The starting design is a 68-residue minibinder set against a pyruvate kinase C-terminal domain-containing protein from an Actinomycetota bacterium. All structures and binding changes here are computed predictions, not observations.

Target: MTERAERESAYRQWANRLGRVQRSLPSVVTDNDRITFAITHAAQQAAVDIGASAILCCTRSGNTARAMARFRPEARLIGLSPNLGTVRSMTLSWGVEPLQVDVYRSIDDLVWFAVERSVGSGAVKHGELVVVLAGEPRRGTGGATDVLRVVRVT

Starting design: GRVTYEVVAPPGSDMYRALLKAVADALGITVDELIKKMASPDTEATLTVKLDKNGKIVLTLEIEVDDN

This is the structural model for those sequences.
């Protein structure tokens, strides 16, 4: 059995969780699905390594937060979106704590304000370690969540 | 000072671990020491995922350290 076959199996299990209940595995894996799997898998491992108290998913659609929830992290999972419709939909997602954030011009600002908002809500505390997932603000191309940052809350 | 380490890791369950191992080796430290550095208040650690021109997943670690 090759390393390639094992990687394909792990991805199929993760993808199956996304379409559970009455669905088969997708016949086509998109580039965005591959990026989402890679970043959420890295986030799960990083959160365990550093003992993170929370994983903050900055997401416009909620897709990354739902993908992250499938790993069943022990850390609190916070979904942050500028889209109120997405915030409301994440309320219905098991294992995701939804929060609203603004639209920011840079990933640095988004990360900083996502952490600030999470502290203000009581979801994370001063001195804790968090993992923040975000994407470069992109317009019109459907940018992916492709950045993971480790932050100690000050 | 900013220090950036980039590795191309094959797709799979251990891309993150392969990246950490490669970075730790380049720095002459253990993976455990790298993890502690990533969690340090003196550092800002960023992982990035992208696709290369051949459609392969590339995982990159960037570590910014205050006052080299």
């Amino acid at each position: 059995m090759t390393e390639r076959a094992e990687r394909e199996s792990a991805y199929r299990q993760w993808a199956n969780r996304l379409g559970r209940v009455q669905r088969s595995l997708p016949s086509v894996v998109t580039d965005n699905d591959r990026i989402t799997f890679a970043i959420t898998h890295a986030a799960q491992q990083a959160a365990v390594d550093i003992g993170a108290s929370a994983i903050l998913c900055c997401t416009r659609s909620g897709n990354t937060a739902r993908a992250m929830a499938r790993f069943r992290p022990e850390a609190r999972l916070i979904g942050l979106s500028p889209n109120l419709g997405t915030v409301r939909s994440m309320t219905l997602s098991w294992g995701v704590e939804p929060l609203q954030v603004d639209v920011y011009r840079s990933i640095d600002d988004l990360v900083w304000f996502a952490v600030e908002r999470s502290v203000g809500s009581g979801a994370v505390k001063h001195g804790e370690l968090v993992v923040v997932l975000a994407g470069e603000p992109r317009r019109g191309t459907g940018g992916a969540t492709d950045v993971l940052r480790v932050v100690r809350v000050t | 000072g900013r220090v950036t380490y980039e590795v191309v890791a094959p797709p799979g369950s251990d891309m993150y671990r392969a990246l950490l191992k490669a970075v730790a080796d380049a720095l002459g430290i253990t993976v455990d020491e790298l993890i502690k550095k990533m969690a340090s208040p003196d550092t800002e650690a960023t992982l990035t995922v992208k696709l290369d021109k051949n459609g392969k997943i590339v995982l990159t670690l960037e570590i910014e350290v205050d006052d080299n």

The binder's second strand pairs with the target's strand through backbone hydrogen bonds: Ala45 to target Val150, Leu47 to target Leu148, and Val49 to target Asp146. Binder Val49, Leu51 and Ile57 lie against the helix carrying target Ile35. From the binder's first helix, Tyr16 and Arg17 reach target Asp49.

## Round 1: Position 45

What happens when we change the binder's alanine 45 to tyrosine, in the pairing strand?

Result: The edit is predicted to destabilize the complex. The backbone bond to target Val150 survives and the ring adds contact there, but binder Tyr16 no longer rests against target Asp49. The bulk may disturb how the binder sits.

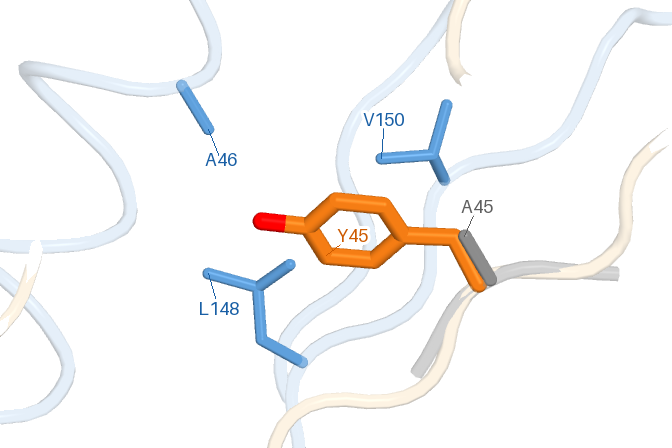
Alanine 45 to tyrosine near target Leu148 and Val150, with the old side chain gray, the new one orange and target residues blue. Throughout, dashed lines are the polar contacts of just the one model drawn; the description keeps to bonds found in a majority of the models.

## Round 2: Position 45

And if we change alanine 45 to glycine?

Result: This is predicted to be harmful. The backbone bond to target Val150 disappears, perhaps because flexible glycine holds a strand shape poorly.

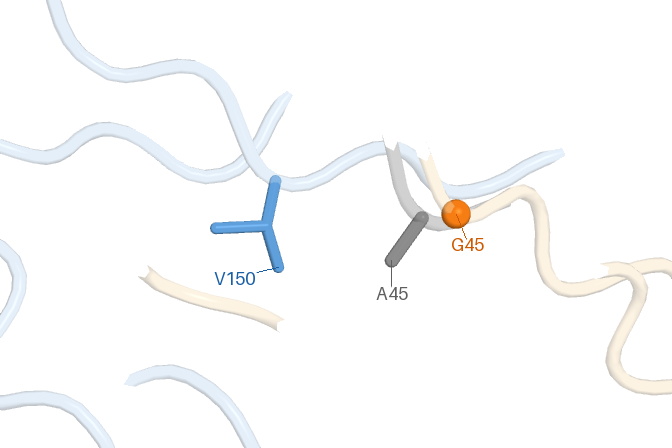
Alanine 45 to glycine beside target Val150.

## Round 3: Positions 12, 41, 49 and 51

What follows from glycine 12 to aspartate and proline 41 to tyrosine in the loops, with valine 49 to histidine and leucine 51 to tyrosine in the pairing strand?

Result: The set is predicted to destabilize the complex greatly, and no reliable placement emerges. In the parent sequence, both strand residues touch target Ile35. Larger, more polar rings may not suit that greasy surface, though no edit is isolated.

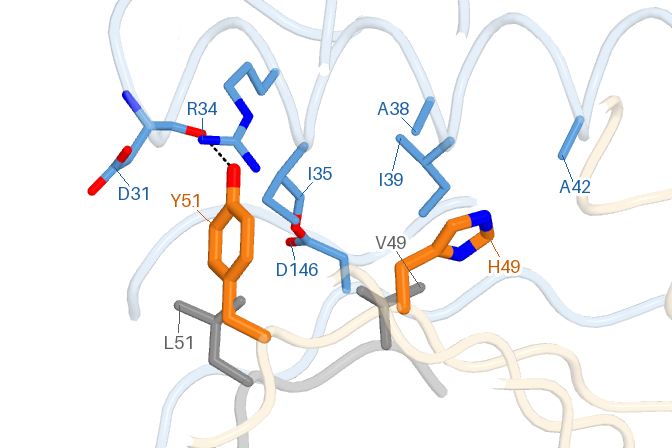
Valine 49 to histidine and leucine 51 to tyrosine near target Ile35, Ala38 and Ile39.

## Round 4: Position 11

Does changing proline 11 to serine, in a loop, matter?

Result: It is predicted to be harmless, with no gain. Neither residue keeps a lasting hold on the target, though binder Ser13 adds a backbone hydrogen bond to target His41.

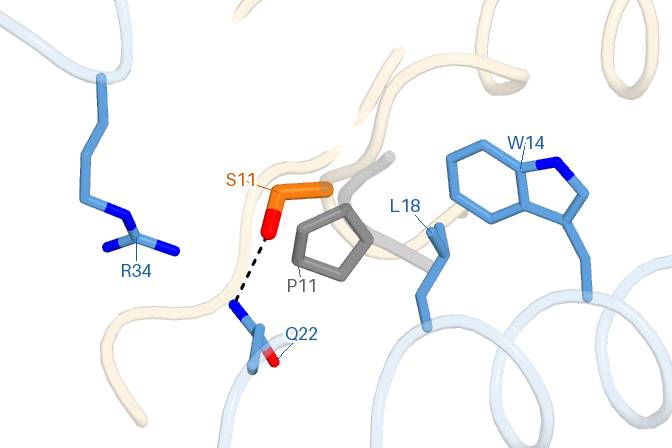
Proline 11 to serine near target Trp14, Leu18 and Arg34, with the old binder laid onto the new pose.

## Round 5: Positions 20, 39, 47 and 51

What about leucine 20 to phenylalanine and alanine 39 to leucine in the helices, plus leucine 47 to valine and leucine 51 to methionine in the pairing strand?

Result: Together they are predicted to be very harmful. The binder shifts. Its Leu39 keeps target Leu129 but loses target Ile50 and Arg152, and its Met51 trades target Ile35 for Arg34. Binder Val47 preserves the pairing, while Phe20 finds no stable partner. Lost nonpolar contact may contribute.

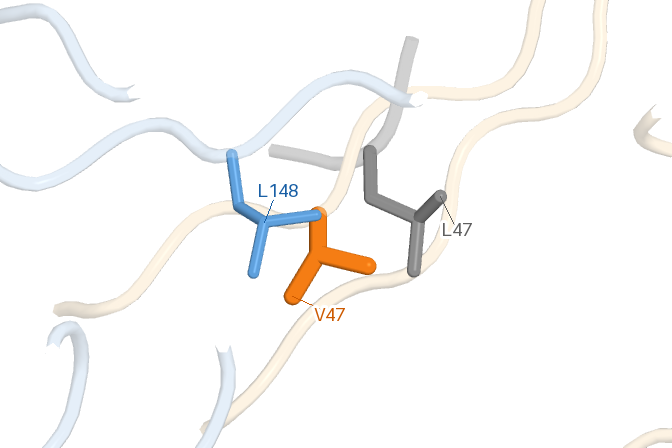
Leucine 47 to valine beside target Leu148.

## Round 6: Position 45

How does alanine 45 to asparagine fare?

Result: The predicted effect is neutral. Asparagine touches target Val150 and hydrogen-bonds to its backbone, replacing the backbone-to-backbone link. The binder moves, and its Ala39 leaves target Ile50, so gains and losses may cancel.

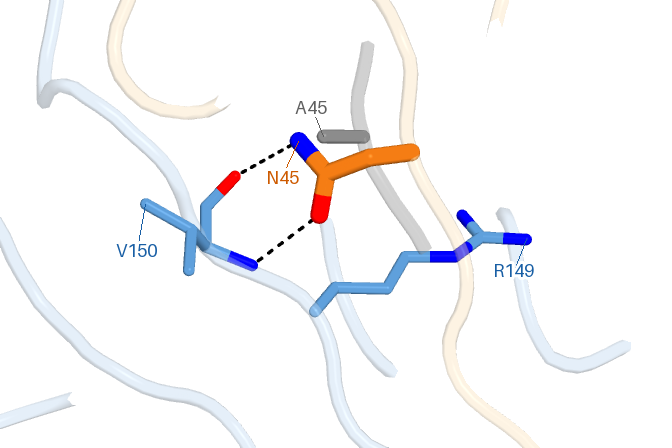
Alanine 45 to asparagine near target Arg149 and Val150.

## Round 7: Positions 11, 16, 39 and 46

Suppose we combine proline 11 to serine, tyrosine 16 to lysine, alanine 39 to glutamate and threonine 46 to aspartate?

Result: The complex is predicted to be strongly destabilized, with no dependable pose. Charges replace the binder ring lying over target Ala42 and Ala46, the methyl beside target Ile50 and Leu129, and the threonine bonded to target Arg149. Burying charge is costly, a plausible but untested cause.

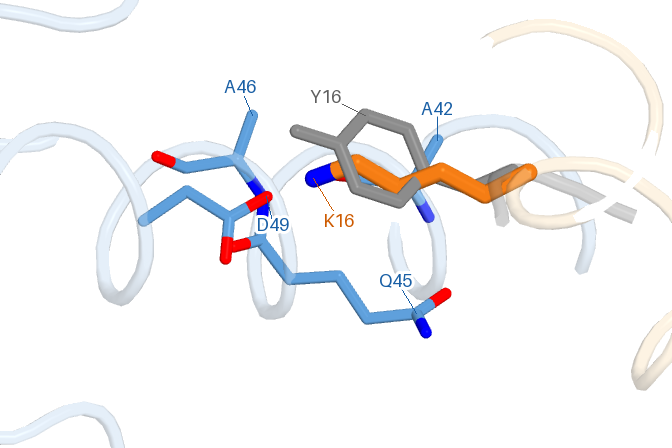
Tyrosine 16 to lysine near target Ala42, Ala46 and Asp49, with the variant laid onto the earlier pose.

## Round 8: Position 16

What does tyrosine 16 to valine do alone, in the first helix?

Result: It is predicted to be very harmful. Valine still touches target Ala42, Gln45 and Ala46 but cannot reach target Asp49. Binder Val49 also loses target Ile35 and Ala38, suggesting that the tyrosine helps seat the wider interface.

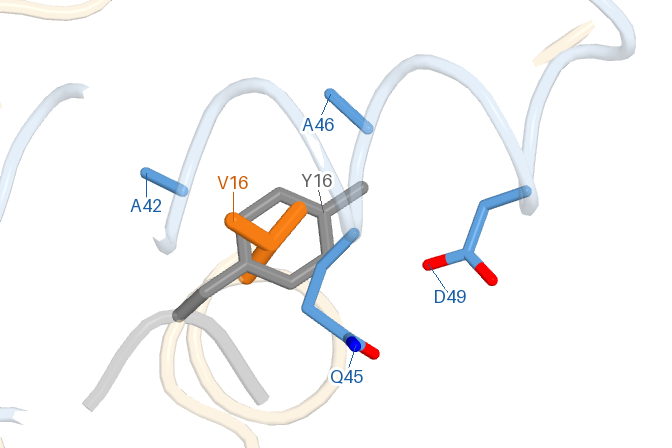
Tyrosine 16 to valine near target Ala42, Gln45, Ala46 and Asp49.

## Round 9: Positions 11, 35, 48 and 51

What comes of proline 11 to tryptophan, isoleucine 35 to histidine, threonine 48 to phenylalanine and leucine 51 to serine?

Result: Predicted stability stays about level. Binder Trp11 reaches target Val29, Arg34 and Phe37, binder His35 adds target Ile50, and binder Phe48 meets target Val147. Against that, binder Ser51 only grazes target Asp31 and Ile35, and binder Tyr16 loses its hydrogen bond. The new rings may offset these losses.

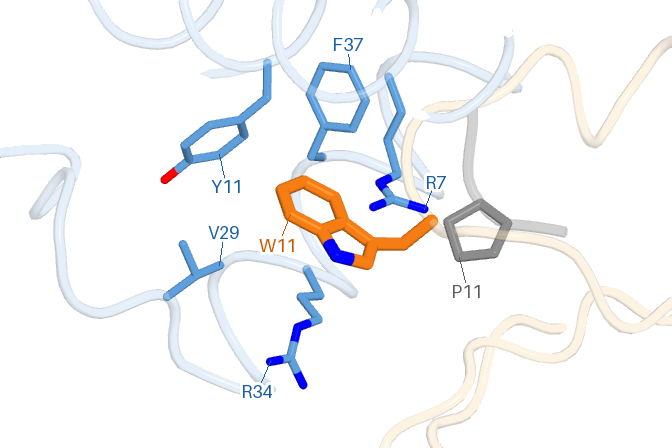
Proline 11 to tryptophan near target Val29, Arg34 and Phe37.

## Round 10: Position 16

What if we change tyrosine 16 to phenylalanine, removing only a hydroxyl?

Result: This is predicted to destabilize the complex sharply. The ring keeps target Ala42, Gln45 and Ala46 but loses target Asp49, and binder Ala39 leaves target Ile50. The hydroxyl evidently matters, although round 9 suggests that its hydrogen bond is not the whole explanation.

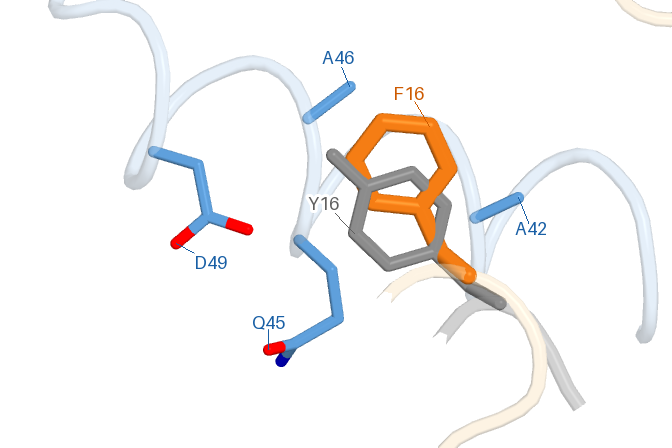
Tyrosine 16 to phenylalanine near target Ala42, Gln45, Ala46 and Asp49.

## Round 11: Position 57

How does the third strand take isoleucine 57 to tyrosine?

Result: The edit is predicted to be harmless, without improving anything. Tyrosine trades target Ile35 for Ala38 and hydrogen-bonds to the backbone of target Arg34. New contacts need not mean a better design.

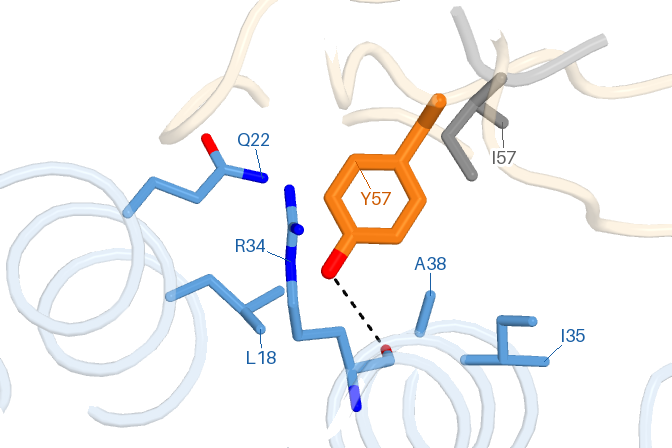
Isoleucine 57 to tyrosine near target Arg34, Ile35 and Ala38.

## Round 12: Position 12

What does glycine 12 to glutamate bring to the loop?

Result: Little change is predicted. Like glycine, glutamate only brushes target Arg7, and no salt bridge forms despite the opposite charges.

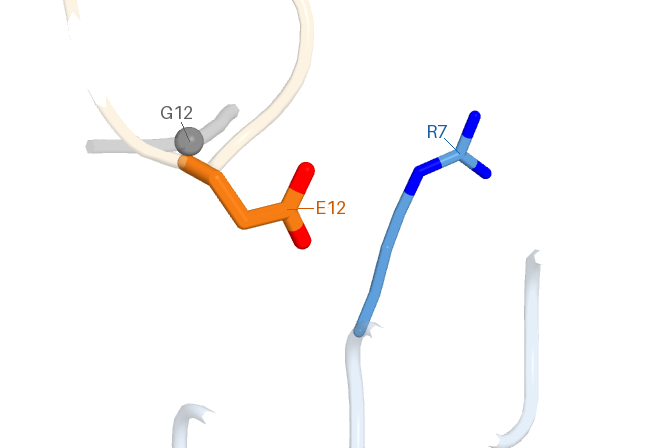
Glycine 12 to glutamate near target Arg7.

## Round 13: Position 57

And isoleucine 57 to valine?

Result: This is predicted to be neutral. The shorter side chain gives up target Arg34 and Ile35 and just skims target Ala38. With tyrosine also tolerated, this position seems to carry little load.

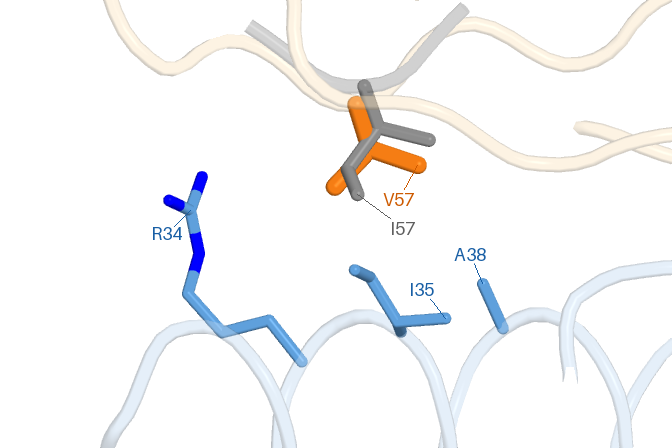
Isoleucine 57 to valine near target Arg34, Ile35 and Ala38.

## Round 14: Positions 13, 16, 17 and 44

Where do serine 13 to lysine, tyrosine 16 to valine, arginine 17 to tyrosine and glutamate 44 to tyrosine take us?

Result: They are predicted to do great harm. Binder position 17 loses its salt bridge to target Asp49, and position 44 loses its own to target Arg149. Binder Val16 misses target Asp49, while Lys13 makes only glancing contact. Round 8 suggests that the valine could suffice to explain the drop.

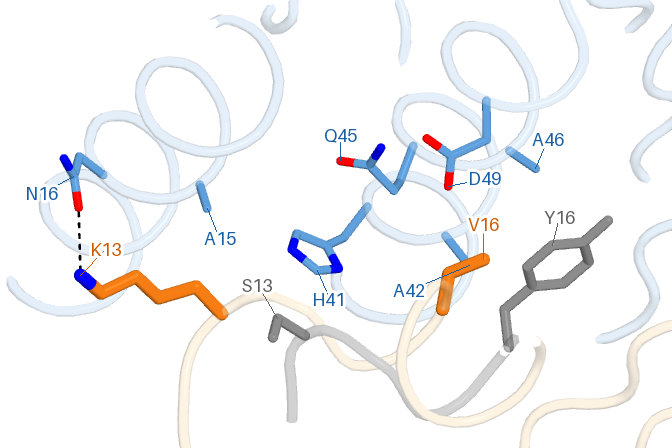
Tyrosine 16 to valine and serine 13 to lysine near target His41, Ala42, Gln45 and Asp49.

## Round 15: Position 13

What of serine 13 to asparagine, in the loop?

Result: It is predicted to be harmless, but no better. Where serine only brushes target Arg7, asparagine hydrogen-bonds to target His41 and, through its backbone, to target Gln45. Such bonds may merely replace bonds to water.

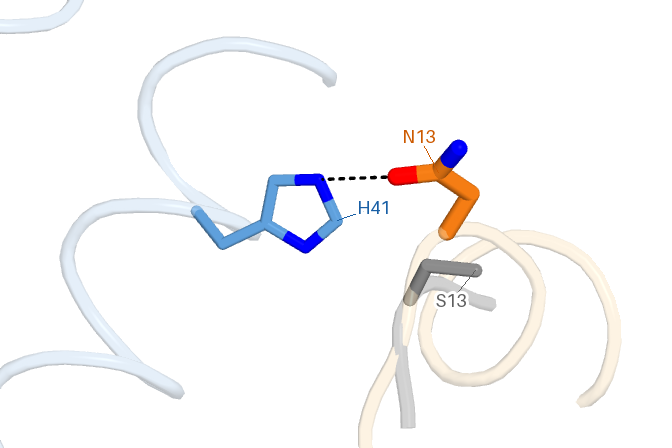
Serine 13 to asparagine beside target His41.

## Round 16: Positions 12, 39, 45 and 57

What happens with glycine 12 to serine, alanine 39 to valine, alanine 45 to valine and isoleucine 57 to valine?

Result: The set is predicted to stabilize the complex, and it becomes the parent sequence. Binder Val45 keeps the backbone bond to target Val150 and adds side-chain contact, and valine generally suits strands. Binder Val39 retains target Ile50, Leu129 and Arg152, and binder Val57 settles against target Ala38.

Ser12 itself makes little contact, but its neighbours Pro11 and Ser13 now meet target Arg34 and His41, respectively. Binder Tyr16 lets go of target Asp49, and binder Gly55 of target Arg34. No single edit can claim the gain.

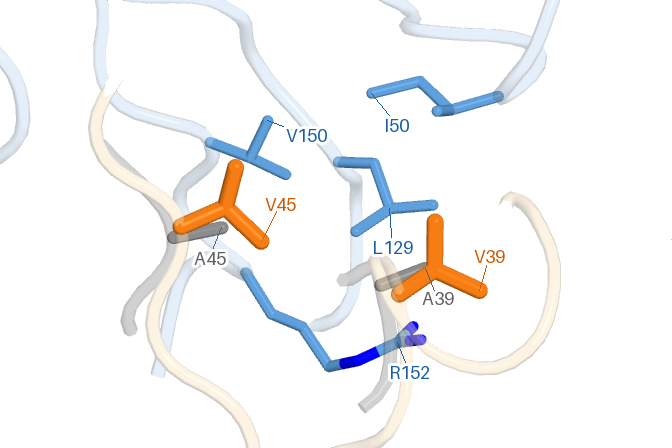
Alanine 39 to valine and alanine 45 to valine near target Ile50, Leu129, Val150 and Arg152.

## Round 17: Positions 17, 35, 49 and 51

How does this parent sequence respond to arginine 17 to lysine, isoleucine 35 to glutamate, valine 49 to leucine and leucine 51 to phenylalanine?

Result: The combination is predicted to be harmful. The binder takes a different pose, its strand slipping by two residues so that Leu49 pairs with target Leu148 and Phe51 with target Asp146. Binder Lys17 keeps the salt bridge to target Asp49, but binder Glu35 brings a like charge close to it. Either the slip or the repulsion could contribute.

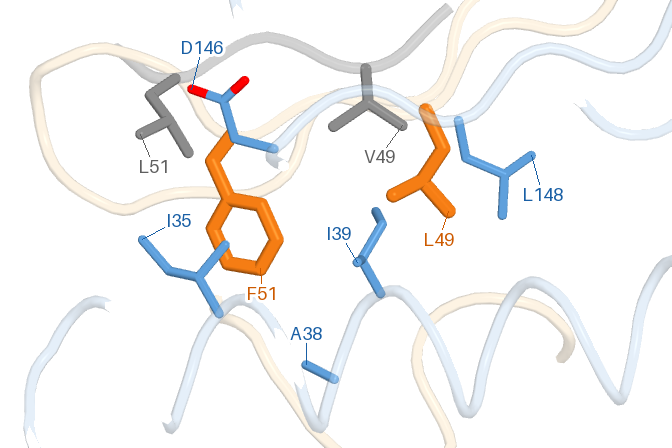
Valine 49 to leucine and leucine 51 to phenylalanine near target Ile35, Asp146 and Leu148, with the old binder laid onto the new pose.

## Round 18: Position 5

What does tyrosine 5 to glycine do in the first strand?

Result: The edit is predicted to be helpful and is carried forward. Neither residue has a lasting target contact, but binder Tyr16 regains its hydrogen bond to target Asp49. Any effect is presumably indirect, and the contacts do not explain how it arises.

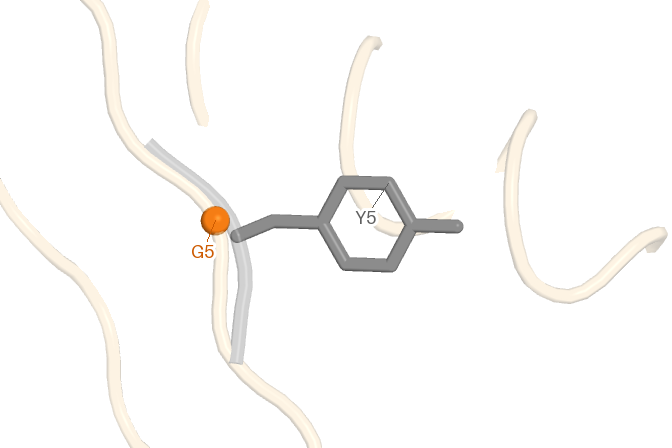
Tyrosine 5 to glycine, with no target residue close enough to be drawn.

## The resulting design

The best design carries the edits of rounds 16 and 18. It is predicted to form a much more stable complex than the starting design, with a confidently modelled interface.

Final design: GRVTGEVVAPPSSDMYRALLKAVADALGITVDELIKKMVSPDTEVTLTVKLDKNGKVVLTLEIEVDDN

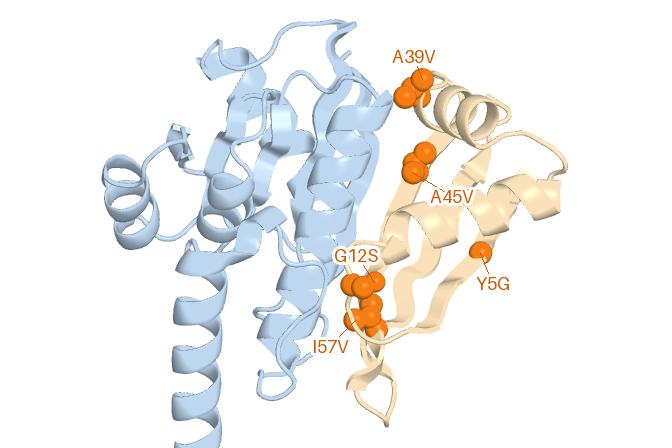
The whole final complex, with the target pale blue, the binder pale orange and side chains that differ from the start as orange spheres.

## What this target wants

The predictions favor a binder strand paired with target Val150, Leu148 and Asp146, using Val45, Leu47 and Val49. Binder Val49 and Leu51 supply aliphatic cover for target Ile35, while a small nonpolar residue at binder position 39 fits target Ile50 and Leu129.

They also favor tyrosine at binder position 16, lying over target Ala42 and Ala46 with its hydroxyl toward target Asp49, and a positive residue beside it at 17. Binder Thr46 provides a polar partner for target Arg149. Binder positions 11 to 13 and 57 tolerate variety.

They disfavor valine or phenylalanine at binder position 16, and glycine or tyrosine at 45. On evidence from combined edits alone, they also caution against rings at binder position 49, a large or charged residue at 39, and a negative charge next to target Asp49.